Student: Which surface of the target does the binder cover?

Tutor: A largely helical face of an AraC-type DNA-binding domain from Eubacteriales, mostly hydrophobic with polar edges. The minibinder lays its third helix along it, while its first two helices gather around the target's N-terminal end. Every structure and effect we discuss is a computed prediction, unverified by measurement.

Student: Here is the target: MNTTTLKSVFKAVYGMPIASYMKEYRMKLASNMLLQEDKSISELAAAVGYKSQSKFTSAFRDIFQILPTAYQKQVSYTNALANA

And the starting binder: SEKKAKKKVKRIFKKARKAFKKIAKKGSKKKLSKKKAKKLLKKAAKKARKEFIEEFGDDAKEVAEEMADVLYYMGLDLYYKYKKKKKKKKKKQ

The predicted pose of the binder on its target:
Amino acid sequence: MNTTTLKSVFKAVYGMPIASYMKEYRMKLASNMLLQEDKSISELAAAVGYKSQSKFTSAFRDIFQILPTAYQKQVSYTNALANA
Amino acid sequence: SEKKAKKKVKRIFKKARKAFKKIAKKGSKKKLSKKKAKKLLKKAAKKARKEFIEEFGDDAKEVAEEMADVLYYMGLDLYYKYKKKKKKKKKKQ
């Protein structure tokens, strides 16, 4: 089965192209790591497969509509309130 | 047929997801080191890649690599979901 057909099968099963699905999971993973580890943004970018911190920051903002550092602060505040 | 290919893709992902869930739970309970858990997750993703190539042939090799990468990141996401992060106290430390 050729590449084009298999990519079409993936999109049919999961509702989006394989590249889009991967970007979503990389950013999802990054958000969970921000919640659970005190990593620098460069360390986080590397951990999810980005060579450039700049490209990682752009991708993260595209998905979450805020910068990675702002997201980390916001979730930490929200978690503190939820546990009070 | 495309219908059969959909079933094969679903089967391979479901099998890998079961393995990821076990690894993630063990790692979150500190029964496995983080390094060991990541190694096992990568191994499970490579196994899924092999299954894709066996089912769909060498022409699917590039897509099989992409699917294995998706599965690896999915497995890591599950690992962090099960891992409890200690709350940082806002008061004096």

Each trial mutates the parent, the best binder so far. Does V70P with Y73I strengthen binding?

Tutor: No, predicted binding gets far weaker. In the parent's third helix, Val70 rests on the target's Tyr21 and Met22, while Tyr73 lies against Met22, Arg26, Leu29 and Val48. The variant has no reliable placement. Proline may disrupt the helix, though both mutations could contribute.

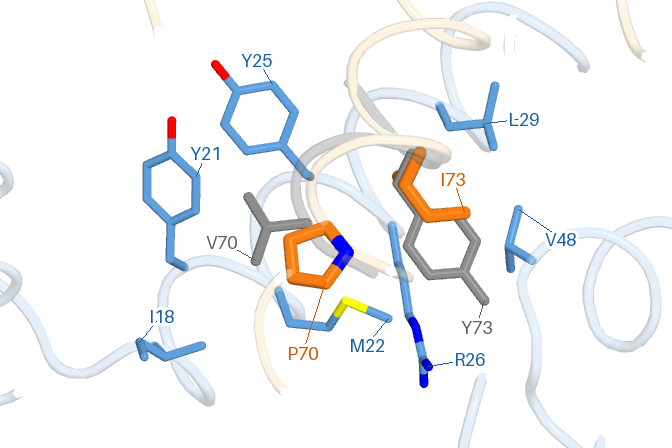
V70P and Y73I near the target's Tyr21, Met22 and Leu29, with old side chains gray, new ones orange and target residues blue. Here and below, any dashes link polar atoms that lie close in one sampled model; the text counts only contacts that most of the models share.

Student: What is the expected affinity change for V70Y, L76F and K83Q?

Tutor: A large decrease, with no convincing complex. In the parent, Leu76 touches the target's Leu29, and Lys83 forms a salt bridge with its Glu37. The mutations remove that charge and put rings at 70 and 76, which may crowd the interface.

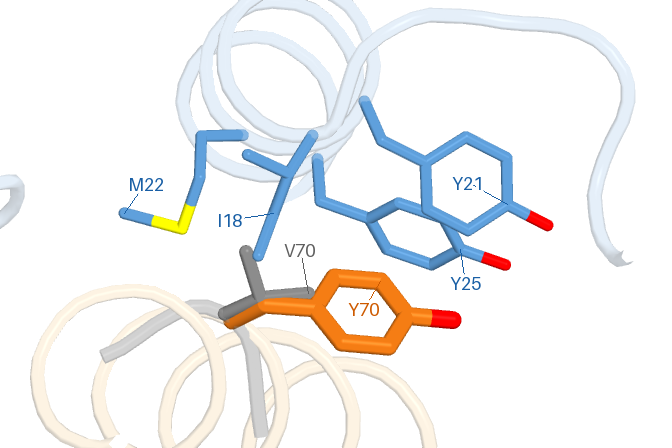
V70Y beside the target's Ile18, Tyr21, Met22 and Tyr25.

Student: What happens to binding with F13Y, E62H and Y73I?

Tutor: It is predicted to go down. Phe13, in the binder's first helix, meets the target's Phe10 and Tyr14, but tyrosine keeps only Tyr14. Ile73 picks up the target's Tyr25 yet loses Val48, including a hydrogen bond to its backbone, presumably for lack of reach and a hydroxyl. His62 gives up a faint touch on the target's Thr3.

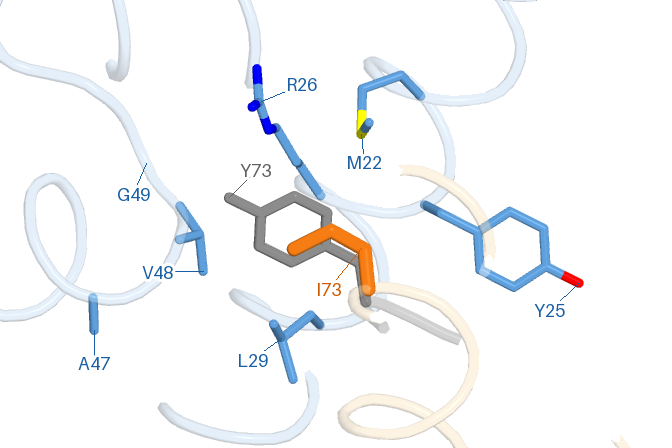
Y73I among the target's Met22, Tyr25, Arg26, Leu29 and Val48.

Student: Briefly: F13L plus F56M, and binding?

Tutor: They impair it in the prediction. Leu13 keeps Phe13's partners. Phe56, in the binder's second helix, covers the target's Met1 and Leu6, whereas methionine retains only Leu6 and loses a backbone hydrogen bond to Met1. Broad rings may fill these sites better.

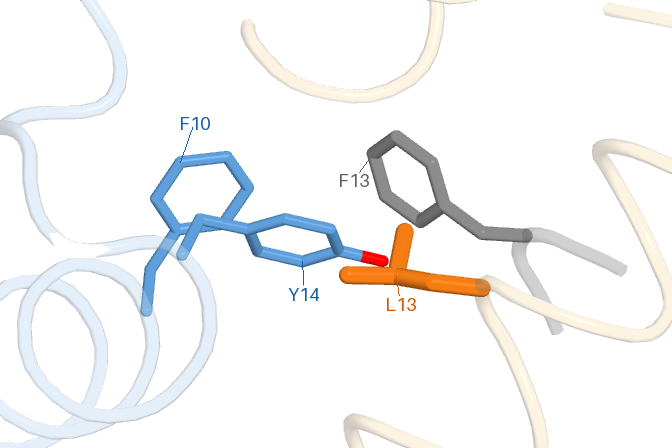
F13L next to the target's Phe10 and Tyr14.

Student: If E66L, K85Q and K88L were built into the parent, would the variant beat it?

Tutor: Probably not; they are predicted to be about even, so the parent stays. Leu66, in the third helix, keeps glutamate's contact with the target's Ile18 and adds Met22, without evident benefit. Binder positions 85 and 88 have no lasting contact before or after.

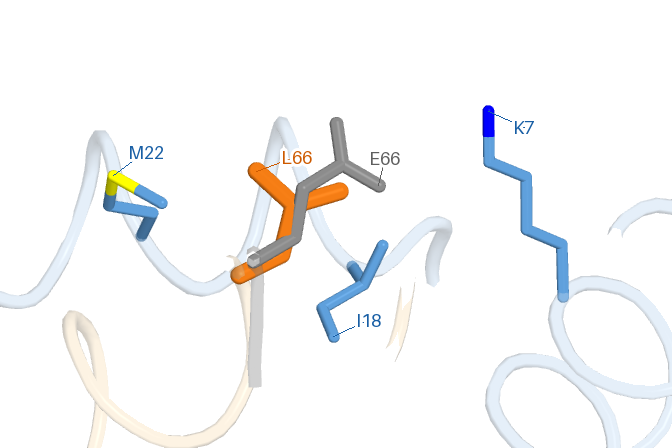
E66L near the target's Lys7, Ile18 and Met22.

Student: Do F13E, Y80H and K85T strengthen binding?

Tutor: No, modelled binding gets weaker. Tyr80, late in the third helix, spreads over the target's Leu29, Asn32 and Met33 and hydrogen-bonds with Gln36 and Glu37. The smaller histidine only grazes Leu29 and Gln36. Glu13 loses the target's Phe10 and puts charge beside an aromatic patch, so either mutation could be costly. Thr85 stays out of contact.

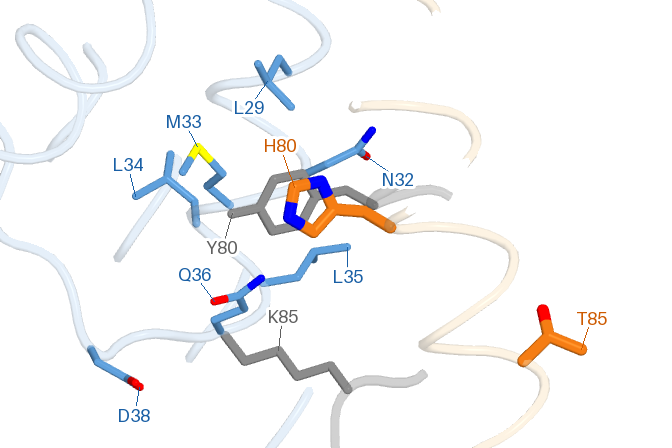
Y80H and K85T, with the target's Leu29, Asn32, Met33 and Gln36.

Student: What affinity change is expected from F56W and D59E?

Tutor: An increase, and this becomes the parent. Trp56 keeps phenylalanine's contacts with the target's Met1 and Leu6 while offering a broader ring. Glu59, in the loop before the third helix, preserves the backbone hydrogen bond to the target's Thr3 and also reaches Asn2. Together they may cradle the N-terminus better.

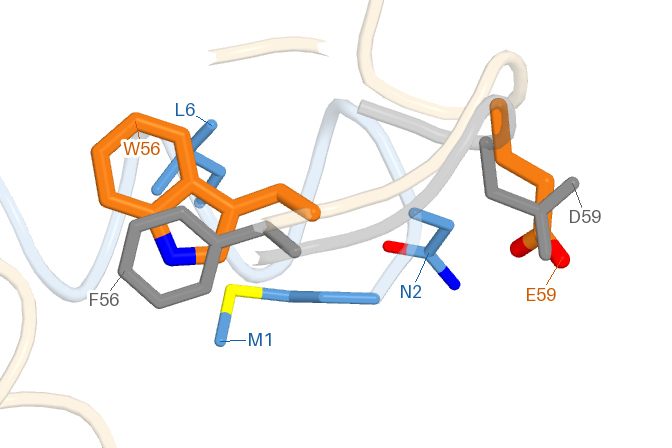
F56W and D59E around the target's Met1, Asn2 and Leu6.

Student: What happens to binding with E59D and M67L?

Tutor: It is predicted to fall sharply. Asp59 loses the target's Asn2, and Trp56 loses its backbone hydrogen bond to Met1. Leu67, in the third helix, touches the target's Phe10 and Ile18 just as methionine does. Its branched shape may fit less well, but the contacts don't explain so large a drop.

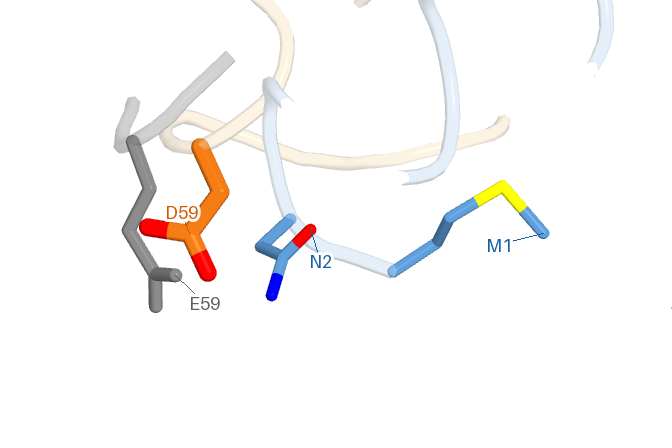
E59D beside the target's Met1 and Asn2.

Student: Briefly: V70Y with K92R?

Tutor: They badly impair predicted binding, leaving no dependable pose. Lys92 is in the binder's tail with no steady partner, so suspicion falls on Tyr70. The space against the target's Tyr21 and Met22 probably suits valine better than a large ring.

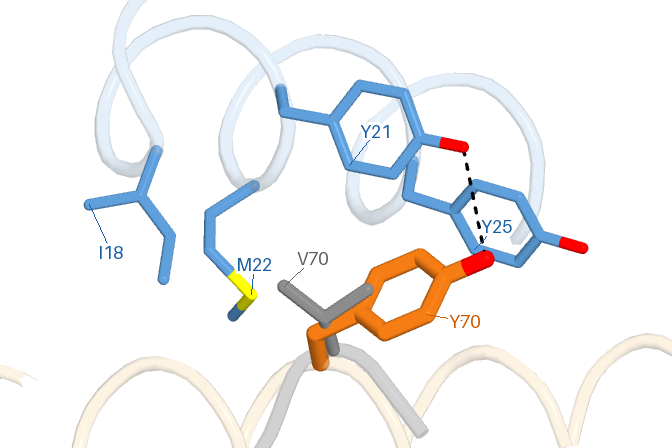
V70Y with the target's Ile18, Tyr21, Met22 and Tyr25.

Student: Would a variant with E62D and Y73T beat the parent?

Tutor: Probably not; it is expected to fall short. Thr73 keeps the target's Tyr25, Arg26 and Leu29 but loses Met22, Val48 and the hydrogen bond. As with isoleucine, a short side chain seems unable to span this site. Asp62 also loses slight contact with the target's Thr3 and Lys7.

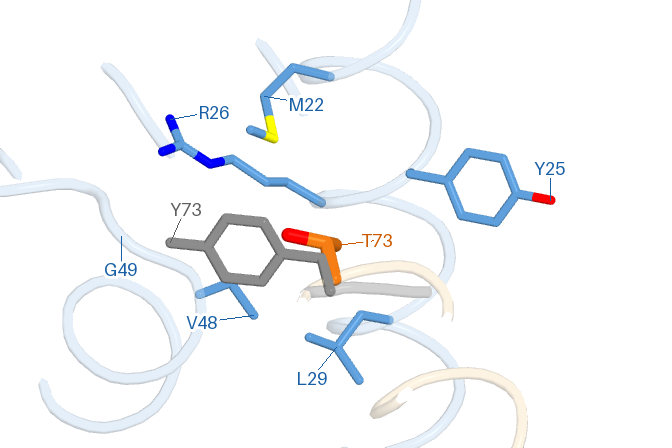
Y73T among the target's Met22, Tyr25, Arg26, Leu29 and Val48.

Student: Does V9T with E59L strengthen binding?

Tutor: No, predicted binding gets much weaker, and the placement is uncertain. The binder's Val9, in the first helix, sits against the target's own Val9. Threonine adds polarity to that greasy contact, while leucine puts a hydrophobic group in the loop by the target's Asn2 and Thr3. Either mismatch could be responsible.

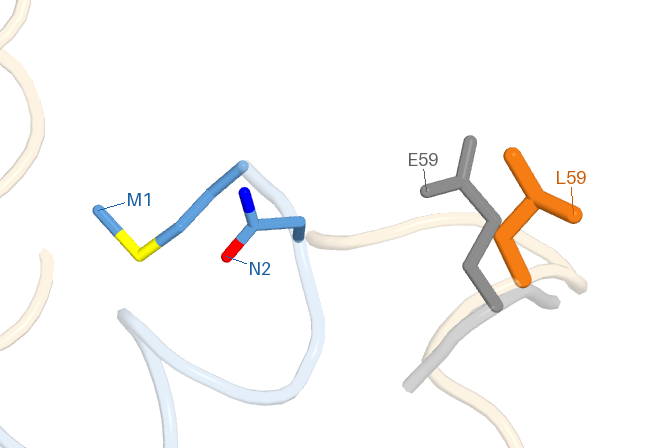
E59L near the target's Met1 and Asn2.

Student: What is the expected affinity change for E66P and Q93S?

Tutor: A large decrease, again without a trustworthy complex. Gln93 ends the binder and has no stable contact, whereas Glu66 lies against the target's Ile18 and Met22. Proline lacks the backbone NH needed for helical hydrogen bonding, so it probably distorts the third helix.

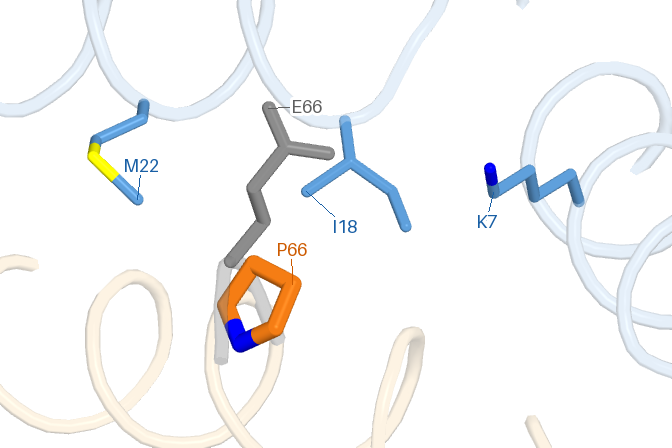
E66P beside the target's Lys7, Ile18 and Met22.

Student: What happens to binding with D77Y, K83R and K84G?

Tutor: It is predicted to go up, and all three carry forward. Asp77, in the third helix, touches the target's Lys28 and Leu29 and hydrogen-bonds to Asn32. Tyrosine trades that bond for packing along Tyr25, Lys28, Leu29 and Asn32. Arg83 and Gly84 merely brush the target's Gln36, so the ring is the likeliest contributor, though it isn't tested alone.

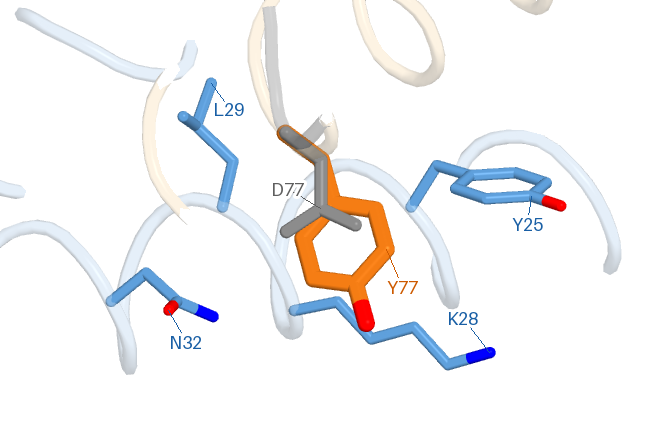
D77Y with the target's Tyr25, Lys28, Leu29 and Asn32.

Student: Briefly: K6M, V63W and Y77R?

Tutor: They impair modelled binding. Arg77 loses the target's Asn32 and brings positive charge near its Lys28. Trp63, early in the third helix, gains a hydrogen bond to the backbone of the target's Leu6 but loses valine's contact with Thr3. In the first helix, Met6 trades the target's Val9 for Ala12. Charge repulsion and excess bulk are both plausible causes.

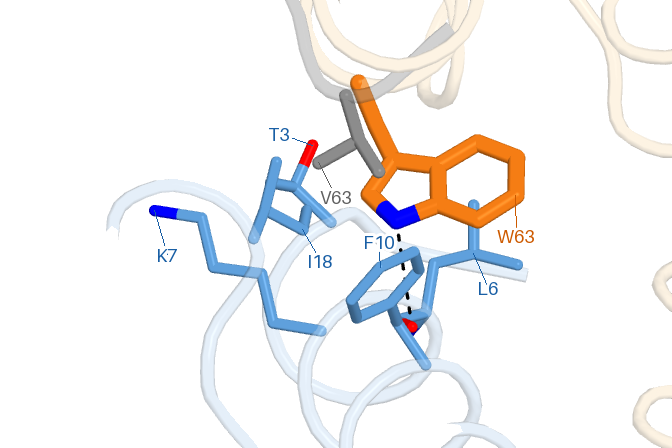
V63W near the target's Thr3, Leu6 and Lys7.

Student: Would a variant with A60T and M74V beat the parent?

Tutor: Most likely yes, by the prediction, and it becomes the new parent. Ala60, in the loop, only skims the target's N-terminal residues, whereas threonine settles against Asn2 and Leu6. Val74, in the third helix, keeps methionine's contact with the target's Tyr25. The binder's Val9 and Met67 also gain the target's Leu6, suggesting a snugger fit there.

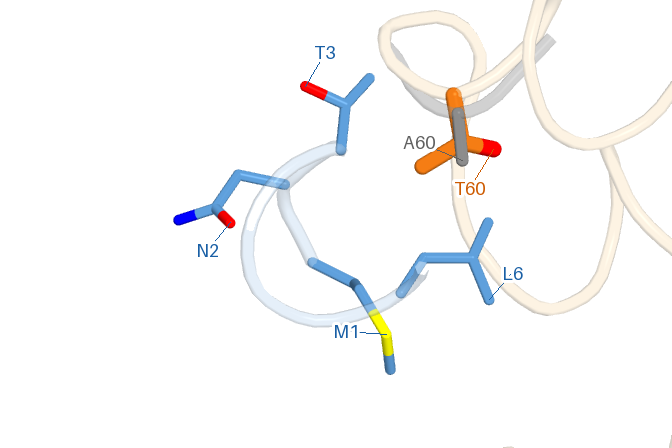
A60T beside the target's Met1, Asn2, Thr3 and Leu6.

Student: Do V9Y and E66D strengthen binding?

Tutor: No, computed binding gets weaker. The binder's Tyr9 gains the target's Phe10 and a hydrogen bond to Leu6's backbone, but loses Met1. The shorter Asp66 only grazes the target's Ile18. The binder's Arg17 also loses a hydrogen bond to the target's Tyr21, and Thr60 loses Asn2, so the ring may be nudging the partners out of register.

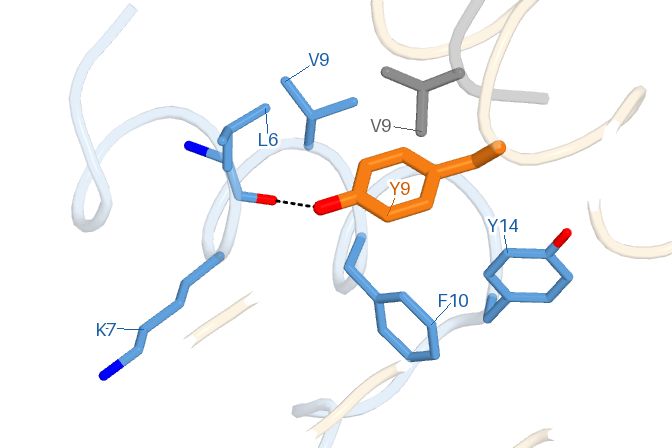
V9Y near the target's Leu6, Val9 and Phe10, with the old binder laid onto the new pose.

Student: What affinity change is expected from K6R, L76H and Y77K?

Tutor: A large decrease, with no credible pose. In the parent, Lys6 touches the target's Val9, while Leu76 and Tyr77 both cover its Leu29. Histidine and lysine make that cover more polar, and Lys77 may repel the target's Lys28. The individual effects can't be separated.

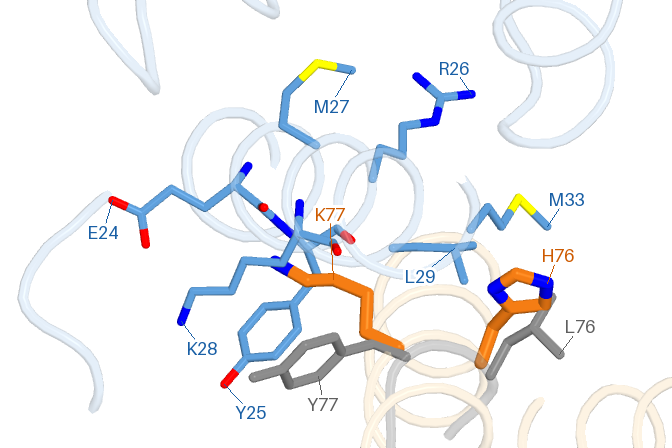
Y77K and L76H near the target's Tyr25, Lys28 and Leu29, with the variant laid onto the parent's pose.

Student: Which design comes out best overall?

Tutor: The one carrying F56W, D59E, A60T, M74V, D77Y, K83R and K84G. It has a confidently modelled interface and is predicted to bind far better than the start.

Its sequence is: SEKKAKKKVKRIFKKARKAFKKIAKKGSKKKLSKKKAKKLLKKAAKKARKEFIEEWGDETKEVAEEMADVLYYVGLYLYYKYRGKKKKKKKKQ

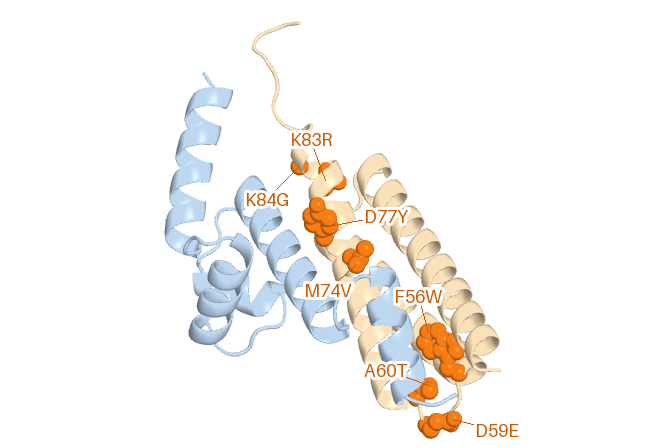
The final complex, with the target pale blue, the binder pale orange and side chains that differ from the start as orange spheres.

Student: So what does this target want from a binder?

Tutor: The predictions favor an unbroken helix along its hydrophobic face, with close packing at both ends, though mutations made together leave individual preferences tentative. Around the target's Met1, Asn2 and Leu6, they favor a broad ring at binder position 56, compact Val9 and Val63, and polar Glu59 and Thr60 in the loop. The target's Phe10 suits the binder's aromatic Phe13 and flexible Met67.

In the middle, small hydrophobic Val70 and Val74 fit against the target's Tyr21, Met22 and Tyr25. The target's Leu29 and its neighbors favor Leu76 and large tyrosines at 73, 77 and 80, whose rings cover nonpolar surface and whose hydroxyls suit polar edges.

The predictions argue against proline in the third helix, bulky rings at 9, 63 or 70, smaller side chains at 73 or 80, and positive charge at 77 beside the target's Lys28.